# Antibody mutations against a bacterial DUF2325 domain-containing protein

Target, a bacterial DUF2325 domain-containing protein: MQISLIGGLDRLQRHYREEAQKLGIELRVYNTAETNLAAKVSHCQAVLLLTGKISHRARREVMKVARAQRIPVSMSHQCGVCAVRDCLNCLQQQGATRS

Starting antibody Fv, numbered sequentially along each chain: VH: QVQLVQSGAEVKKPGASVKVSCKASGYTFTDYDIPWMRQAPGQGLEWMGWINPEDGIIKYADKFQGRVTFTLDTSISTAYMELSRLRSDDTAVYYCARWTKGIRTSDYWGQGTLVTVSS VL: DVVMTQSPLSLPVTLGQPASISCRSSQSLYWFFIYSYLHWYLQKPGQSPQLLIYKASNRFSGVPDRFSGSGSGTDFTLKISRVEAEDVGVYYCMQTLYPSPTFGQGTKLEIK

All structures and binding effects described here are predicted by computation, and none is measured in a laboratory.

## Design 1: VL F33K + VL Y35T

What happens when two aromatic residues in CDR-L1 become lysine and threonine?

Result: The predicted effect is positive, and both mutations are carried forward. VL Phe33 rests against target Gly24, whereas lysine finds no lasting partner. VL Thr35 keeps the tyrosine's contact with target Gly95 but loses Ala96. VL Ile34 now reaches target Gly95, and target Ser99 trades its contacts with VH Thr100 and Gly102 for one with VH Ile103. Neither ring seems essential, though neither mutation can be credited alone.

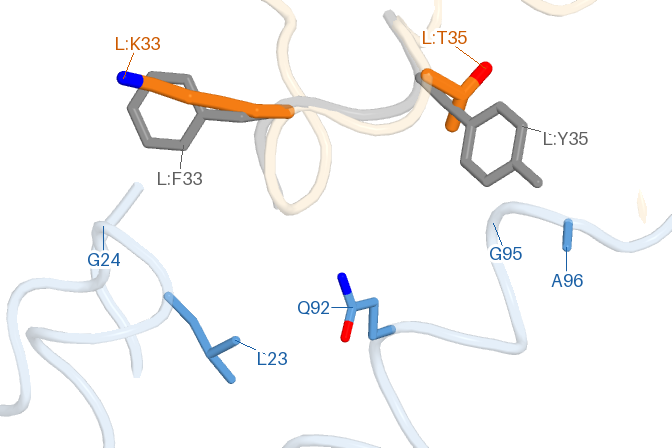
VL F33K + VL Y35T near target Gly24, Gly95 and Ala96, with old side chains gray, new ones orange and target residues blue. These views use one predicted model apiece and draw its polar contacts as dashes; only those that persist from model to model count as bonds in the text.

## Design 2: VL W31Y + VL P99N

How does tyrosine in CDR-L1 fare alongside asparagine in CDR-L3?

Result: The calculation strongly disfavors the pair, which is dropped. VL Trp31 packs against target Met1, Ala46, Pro72 and Leu91 and hydrogen-bonds to the Leu91 backbone, while VL Pro99 only grazes target Ser42 and Gln69. The mutant cannot be placed reliably. The tryptophan has more to lose, but replacing a rigid proline could also unsettle its loop.

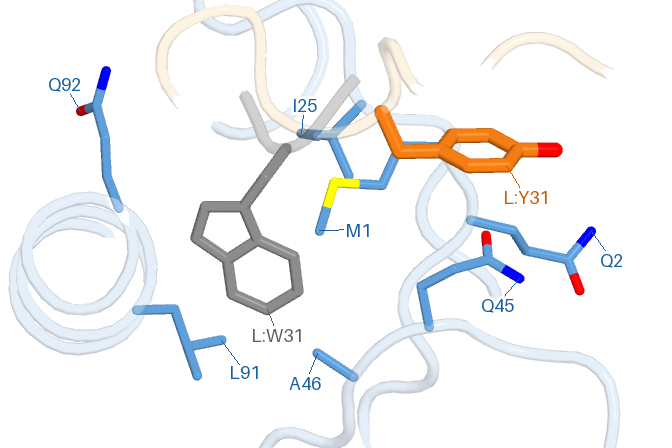
VL W31Y, overlaid on the earlier pose, near target Met1, Ala46 and Leu91.

## Design 3: VL Y98I

What does trading a CDR-L3 ring for a branched side chain do?

Result: The mutation is predicted to be tolerated, with no real gain, and is not kept. VL Ile98 lies against target Gln45 as the tyrosine does, suggesting that this contact needs neither ring nor hydroxyl.

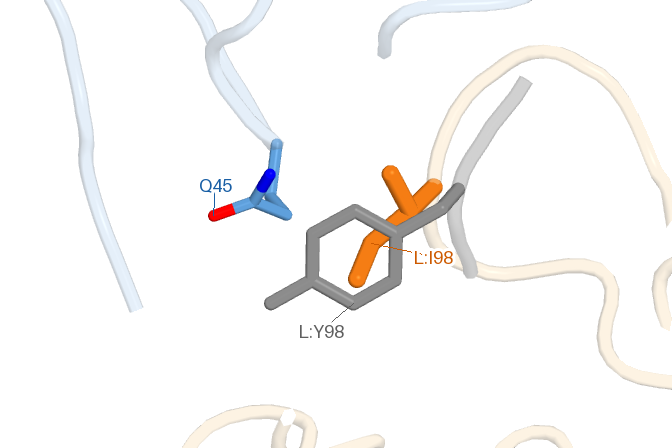
VL Y98I beside target Gln45.

## Design 4: VH I103L

Does it matter where this CDR-H3 side chain branches?

Result: Leucine outperforms isoleucine in silico and joins the best design so far. VH Ile103 packs against target Ser99, whereas leucine only brushes Arg98 and Ser99. VH Trp50 also loses contact with target Gln69. These contacts do not explain the gain.

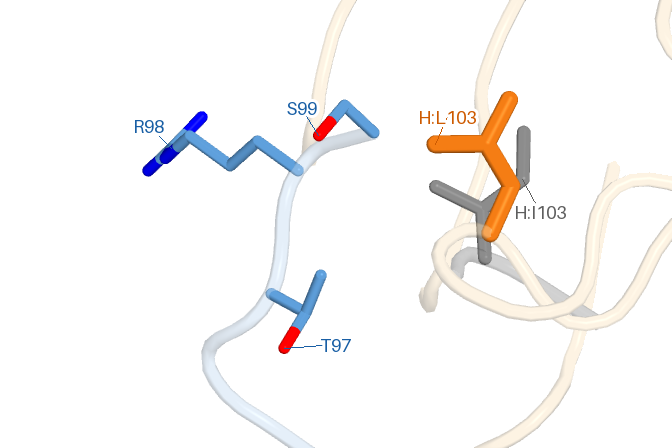
VH I103L near target Thr97, Arg98 and Ser99.

## Design 5: VL W31H

How does histidine compare with tryptophan in CDR-L1?

Result: It is expected to hurt badly, so tryptophan stays. VL Trp31 spans target Met1, Gln45, Ala46, Pro72 and Leu91, and with histidine no dependable pose emerges. Histidine can also donate a hydrogen bond, but its smaller, more polar ring probably covers too little of this largely nonpolar patch.

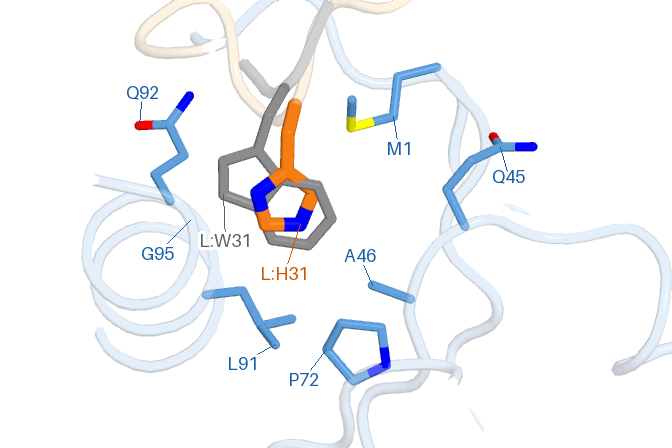
VL W31H among target Met1, Gln45, Ala46, Pro72 and Leu91.

## Design 6: VH I58R

What follows when a CDR-H2 isoleucine becomes positively charged arginine?

Result: The predicted effect is negative, and the mutation is discarded. VH Ile58 makes only glancing contact with target Ala68, and arginine has no consistent partner. So small a change in contacts leaves the setback unexplained.

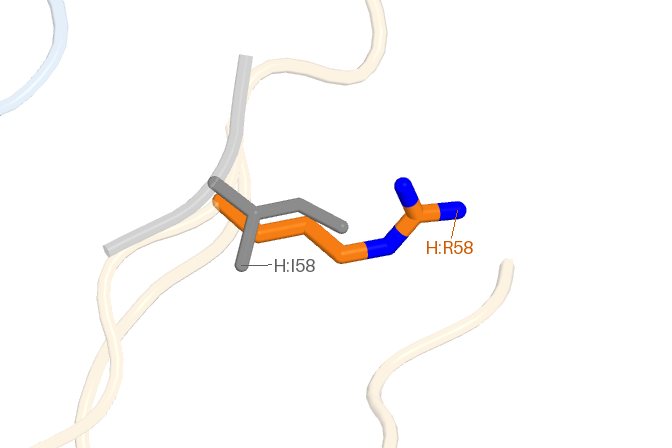
VH I58R, with no target residue close enough to be drawn.

## Design 7: VL W31N

What if a small amide takes the place of the CDR-L1 tryptophan?

Result: Asparagine is predicted to be highly damaging and is not adopted. VL Trp31 offers broad packing and a hydrogen bond to the target Leu91 backbone, while the mutant has no trustworthy placement. As with histidine, a hydrogen-bond donor without the large ring appears insufficient.

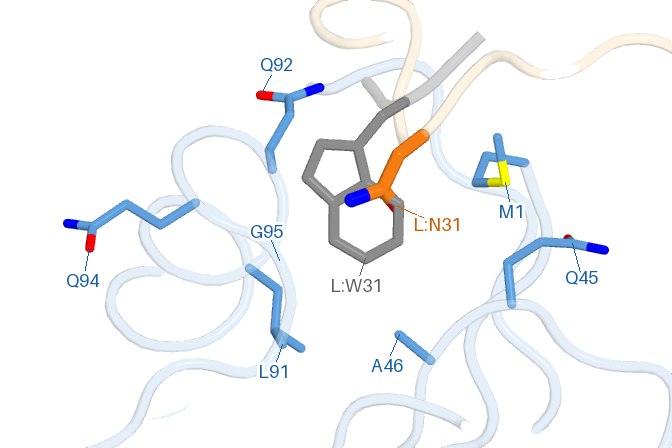
VL W31N near target Met1, Gln45, Ala46 and Leu91.

## Design 8: VH D33W

How does the design respond to a bulky aromatic replacing a CDR-H1 acid?

Result: It underperforms by a wide margin in silico, and aspartate is retained. VH Asp33 forms a salt bridge with target Arg70. The mutant antibody sits differently, with VH Trp33 against target Gln21, Gly24 and Ile25. Lost charge, perhaps compounded by added bulk, plausibly undermines the original arrangement.

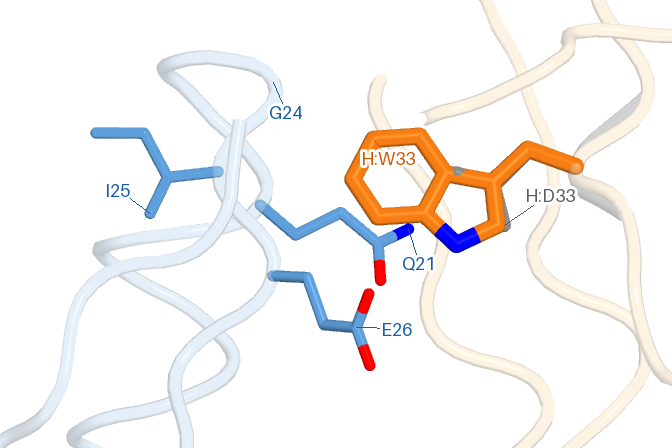
VH D33W, with the old binder overlaid on the new pose, near target Gln21, Gly24 and Ile25.

## Design 9: VH N52G

What is the effect of removing a CDR-H2 side chain?

Result: The calculation strongly favors glycine, and this becomes the best design so far. VH Asn52 only skims target Arg70, and glycine likewise makes marginal contact with Arg67 and Arg70. The notable change is nearby: VH Asp33 adds a salt bridge to target Arg67. Removing the amide may give that arginine room to approach the acid, so a mutation can matter through its neighbors.

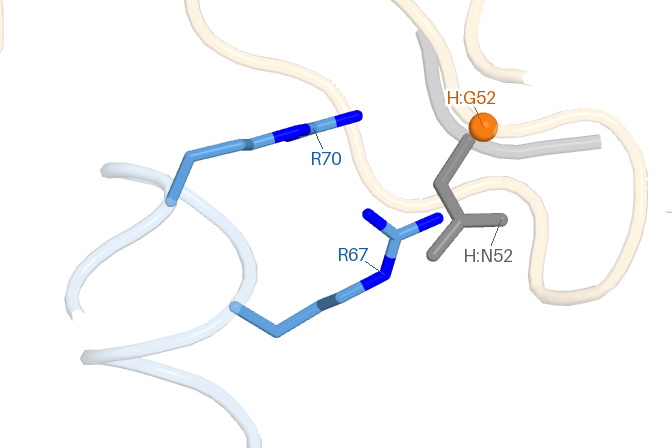
VH N52G beside target Arg67 and Arg70.

## Design 10: VH D55Y + VL L97H

What comes of pairing tyrosine in CDR-H2 with histidine in CDR-L3?

Result: The predicted effect is sharply negative, and neither is kept. In the best design so far, VH Asp55 forms a salt bridge with target Arg67, and VL Leu97 rests on target Gln45. The mutant yields no reliable pose. Either lost charge or altered packing could be responsible.

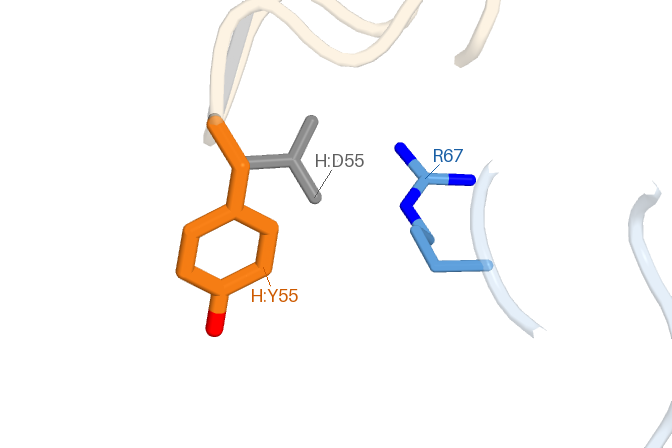
VH D55Y, overlaid on the earlier pose, beside target Arg67.

## Design 11: VL L97H

What does that CDR-L3 histidine do on its own?

Result: Alone, it is still expected to hurt greatly, so leucine remains. VL His97 keeps the contact with target Gln45, but its surroundings shift. VL Trp31 exchanges target Ala46 for Gln45, VL Ile34 leaves target Gly95, and VH Gly102 loses its backbone hydrogen bond to target Ser99. The polar ring may disturb how the loops sit. This mutation could account for Design 10, leaving the effect of VH D55Y unknown.

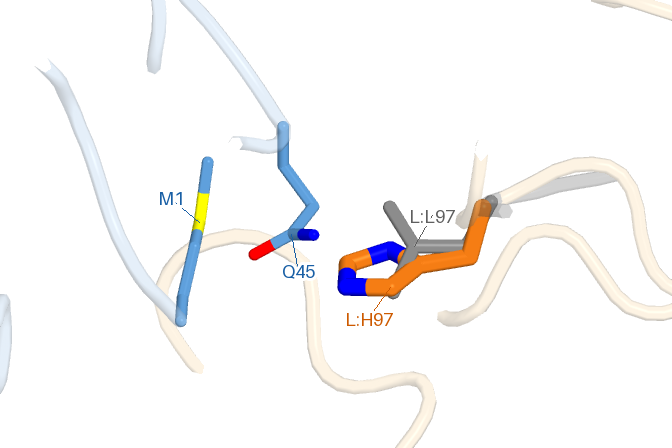
VL L97H near target Met1 and Gln45.

## Design 12: VH D55E + VL K55E

How do a longer acid in CDR-H2 and a charge reversal in CDR-L2 perform together?

Result: The combination is predicted to be very damaging and is set aside. VH Asp55 pairs with target Arg67, while VL Lys55 hydrogen-bonds to the backbone of target Gly95 and Thr97. The mutant's placement is uncertain. Glutamate cannot donate to backbone carbonyls as lysine does, a plausible cause, though the longer VH acid may also fit poorly.

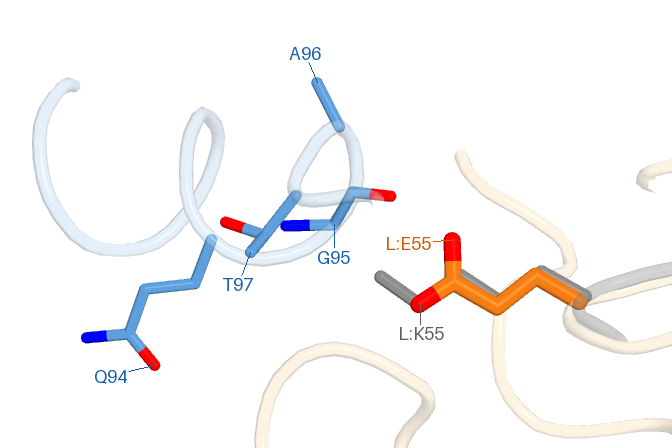
VL K55E, overlaid on the earlier pose, near target Gly95 and Thr97.

## Design 13: VH G102R + VL W31Y

What happens with arginine in CDR-H3 and tyrosine in CDR-L1?

Result: The pair underperforms the best design so far in silico and is dropped. VH Gly102 shares a backbone hydrogen bond with target Ser99, whereas arginine merely grazes Arg98 and Ser99. Target Arg98 also loses its contacts with VH Leu103 and VL Asn58.

VL Tyr31 still packs against target Met1 and Leu91, keeps the Leu91 hydrogen bond and adds contact with Gly95. It gives up target Ala46, Pro72 and the tryptophan's hydrogen bond to the Gln92 backbone. Tyrosine thus looks like a partial substitute, but the cost cannot be divided between the mutations.

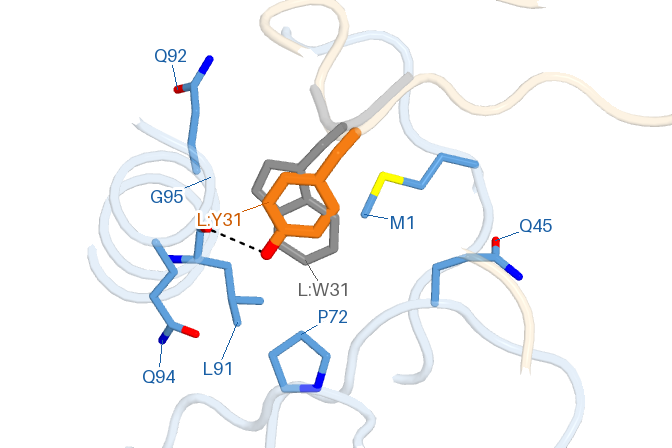
VL W31Y among target Met1, Pro72, Leu91, Gln92 and Gly95.

## Design 14: VH G102Q + VL F32S

Where do two polar substitutions, in CDR-H3 and CDR-L1, leave the design?

Result: It is heavily disfavored by the calculation, and neither mutation is retained. VL Phe32 nestles among target Met1, Ile3, Leu23, Ile25, Leu88, Leu91 and Gln92, of which serine reaches only Gln92. VH Gln102 loses the backbone bond to target Ser99. VH Leu103 also parts from target Arg98, and VL Ile34 from target Gln92 and Gly95. Vacating the hydrophobic pocket is probably the larger cost, although it is not tested alone.

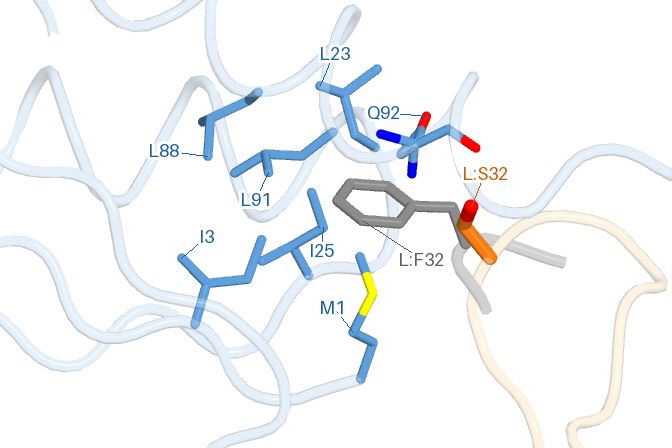
VL F32S among target Met1, Ile3, Leu23, Ile25, Leu88 and Leu91.

## Design 15: VH D33Q

How does a neutral amide compare with the CDR-H1 acid?

Result: Glutamine has a large negative predicted effect, so aspartate stays. VH Asp33 forms salt bridges with target Arg67 and Arg70, while glutamine packs against and hydrogen-bonds to Arg70 only. Together with the tryptophan design, this suggests that the position depends on negative charge.

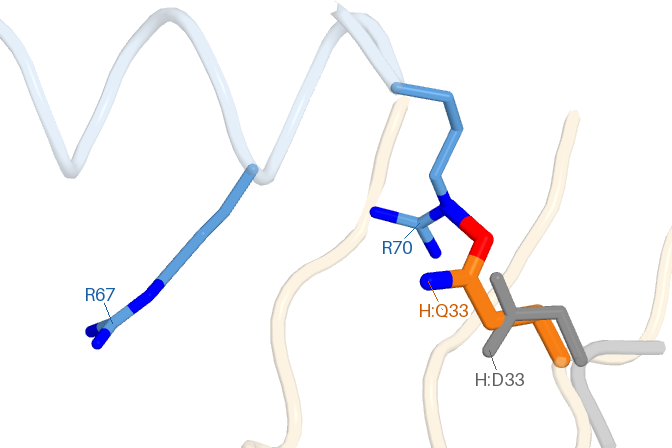
VH D33Q beside target Arg67 and Arg70.

## Design 16: VL Y37H + VL L97F

What do a smaller ring in CDR-L1 and a new ring in CDR-L3 bring?

Result: Together they are expected to hurt severely and are not carried forward. VL Tyr37 lightly touches target Gln94 and Gly95, and VL Leu97 lies against target Gln45. No convincing pose is found for the mutant. Given the histidine design, VL position 97 may accommodate rings poorly, but VL Y37H could contribute too.

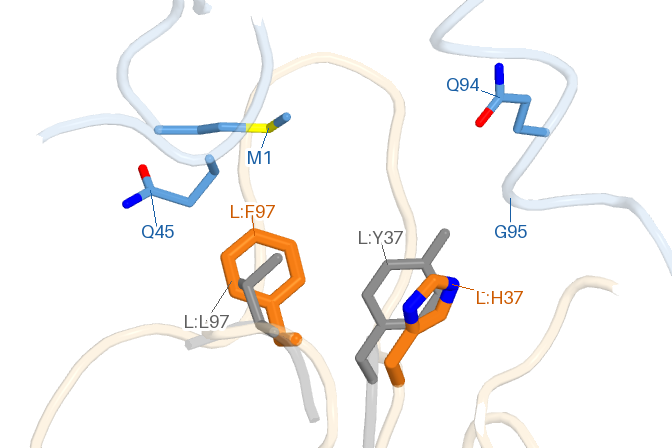
VL Y37H + VL L97F, overlaid on the earlier pose, near target Gln45, Gln94 and Gly95.

## Design 17: VH D55I

What if the CDR-H2 aspartate becomes hydrophobic?

Result: The calculation disfavors isoleucine, and it is not kept. VH Asp55 packs against target Arg67 and pairs with its charge, whereas isoleucine makes no lasting contact. VH Asp33 gains packing against target Arg70 but loses its own bridge to Arg67. VH Ile57 leaves target Ala68, and the bond between VH Gly102 and target Ser99 disappears. The two acids appear to hold target Arg67 in place jointly.

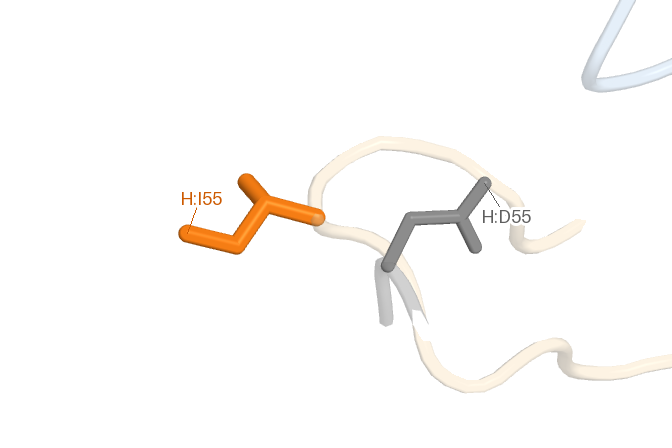
VH D55I, with the old binder overlaid on the new pose and no target residue close enough to be drawn.

## Final design: VH N52G + VH I103L + VL F33K + VL Y35T

Design 9 is the best overall. It far outperforms the starting antibody in silico, and its interface is predicted with confidence.

Final sequence: VH: QVQLVQSGAEVKKPGASVKVSCKASGYTFTDYDIPWMRQAPGQGLEWMGWIGPEDGIIKYADKFQGRVTFTLDTSISTAYMELSRLRSDDTAVYYCARWTKGLRTSDYWGQGTLVTVSS VL: DVVMTQSPLSLPVTLGQPASISCRSSQSLYWFKITSYLHWYLQKPGQSPQLLIYKASNRFSGVPDRFSGSGSGTDFTLKISRVEAEDVGVYYCMQTLYPSPTFGQGTKLEIK

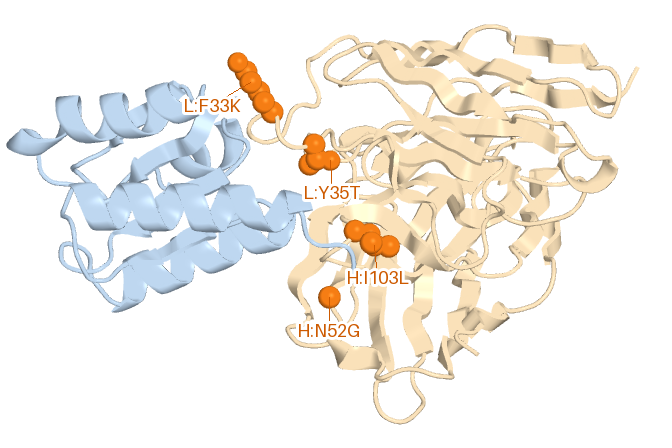
The whole final complex, with the target pale blue, the binder pale orange and side chains that differ from the start as orange spheres.

## What this target wants from a binder

The predictions favor large aromatics in CDR-L1: VL Trp31 across target Met1, Ala46, Pro72 and Leu91, and probably VL Phe32 in the adjoining hydrophobic pocket. At target Arg67 and Arg70, they favor negative charge from VH Asp33 and Asp55, with VH Gly52 apparently leaving room.

Beside target Gln45, they favor leucine at VL 97, while VL 98 accepts tyrosine or isoleucine. Along the target's tail, leucine is preferred to isoleucine at VH 103. The backbone hydrogen bonds made there by VL Lys55 and VH Gly102 look worth preserving, although the evidence comes from paired mutations, as it does for VL Lys33 and Thr35.

The predictions argue against shrinking VL Trp31 or Phe32, neutralizing VH Asp33 or Asp55, placing a ring at VL 97 or arginine at VH 58, and probably reversing the charge of VL Lys55.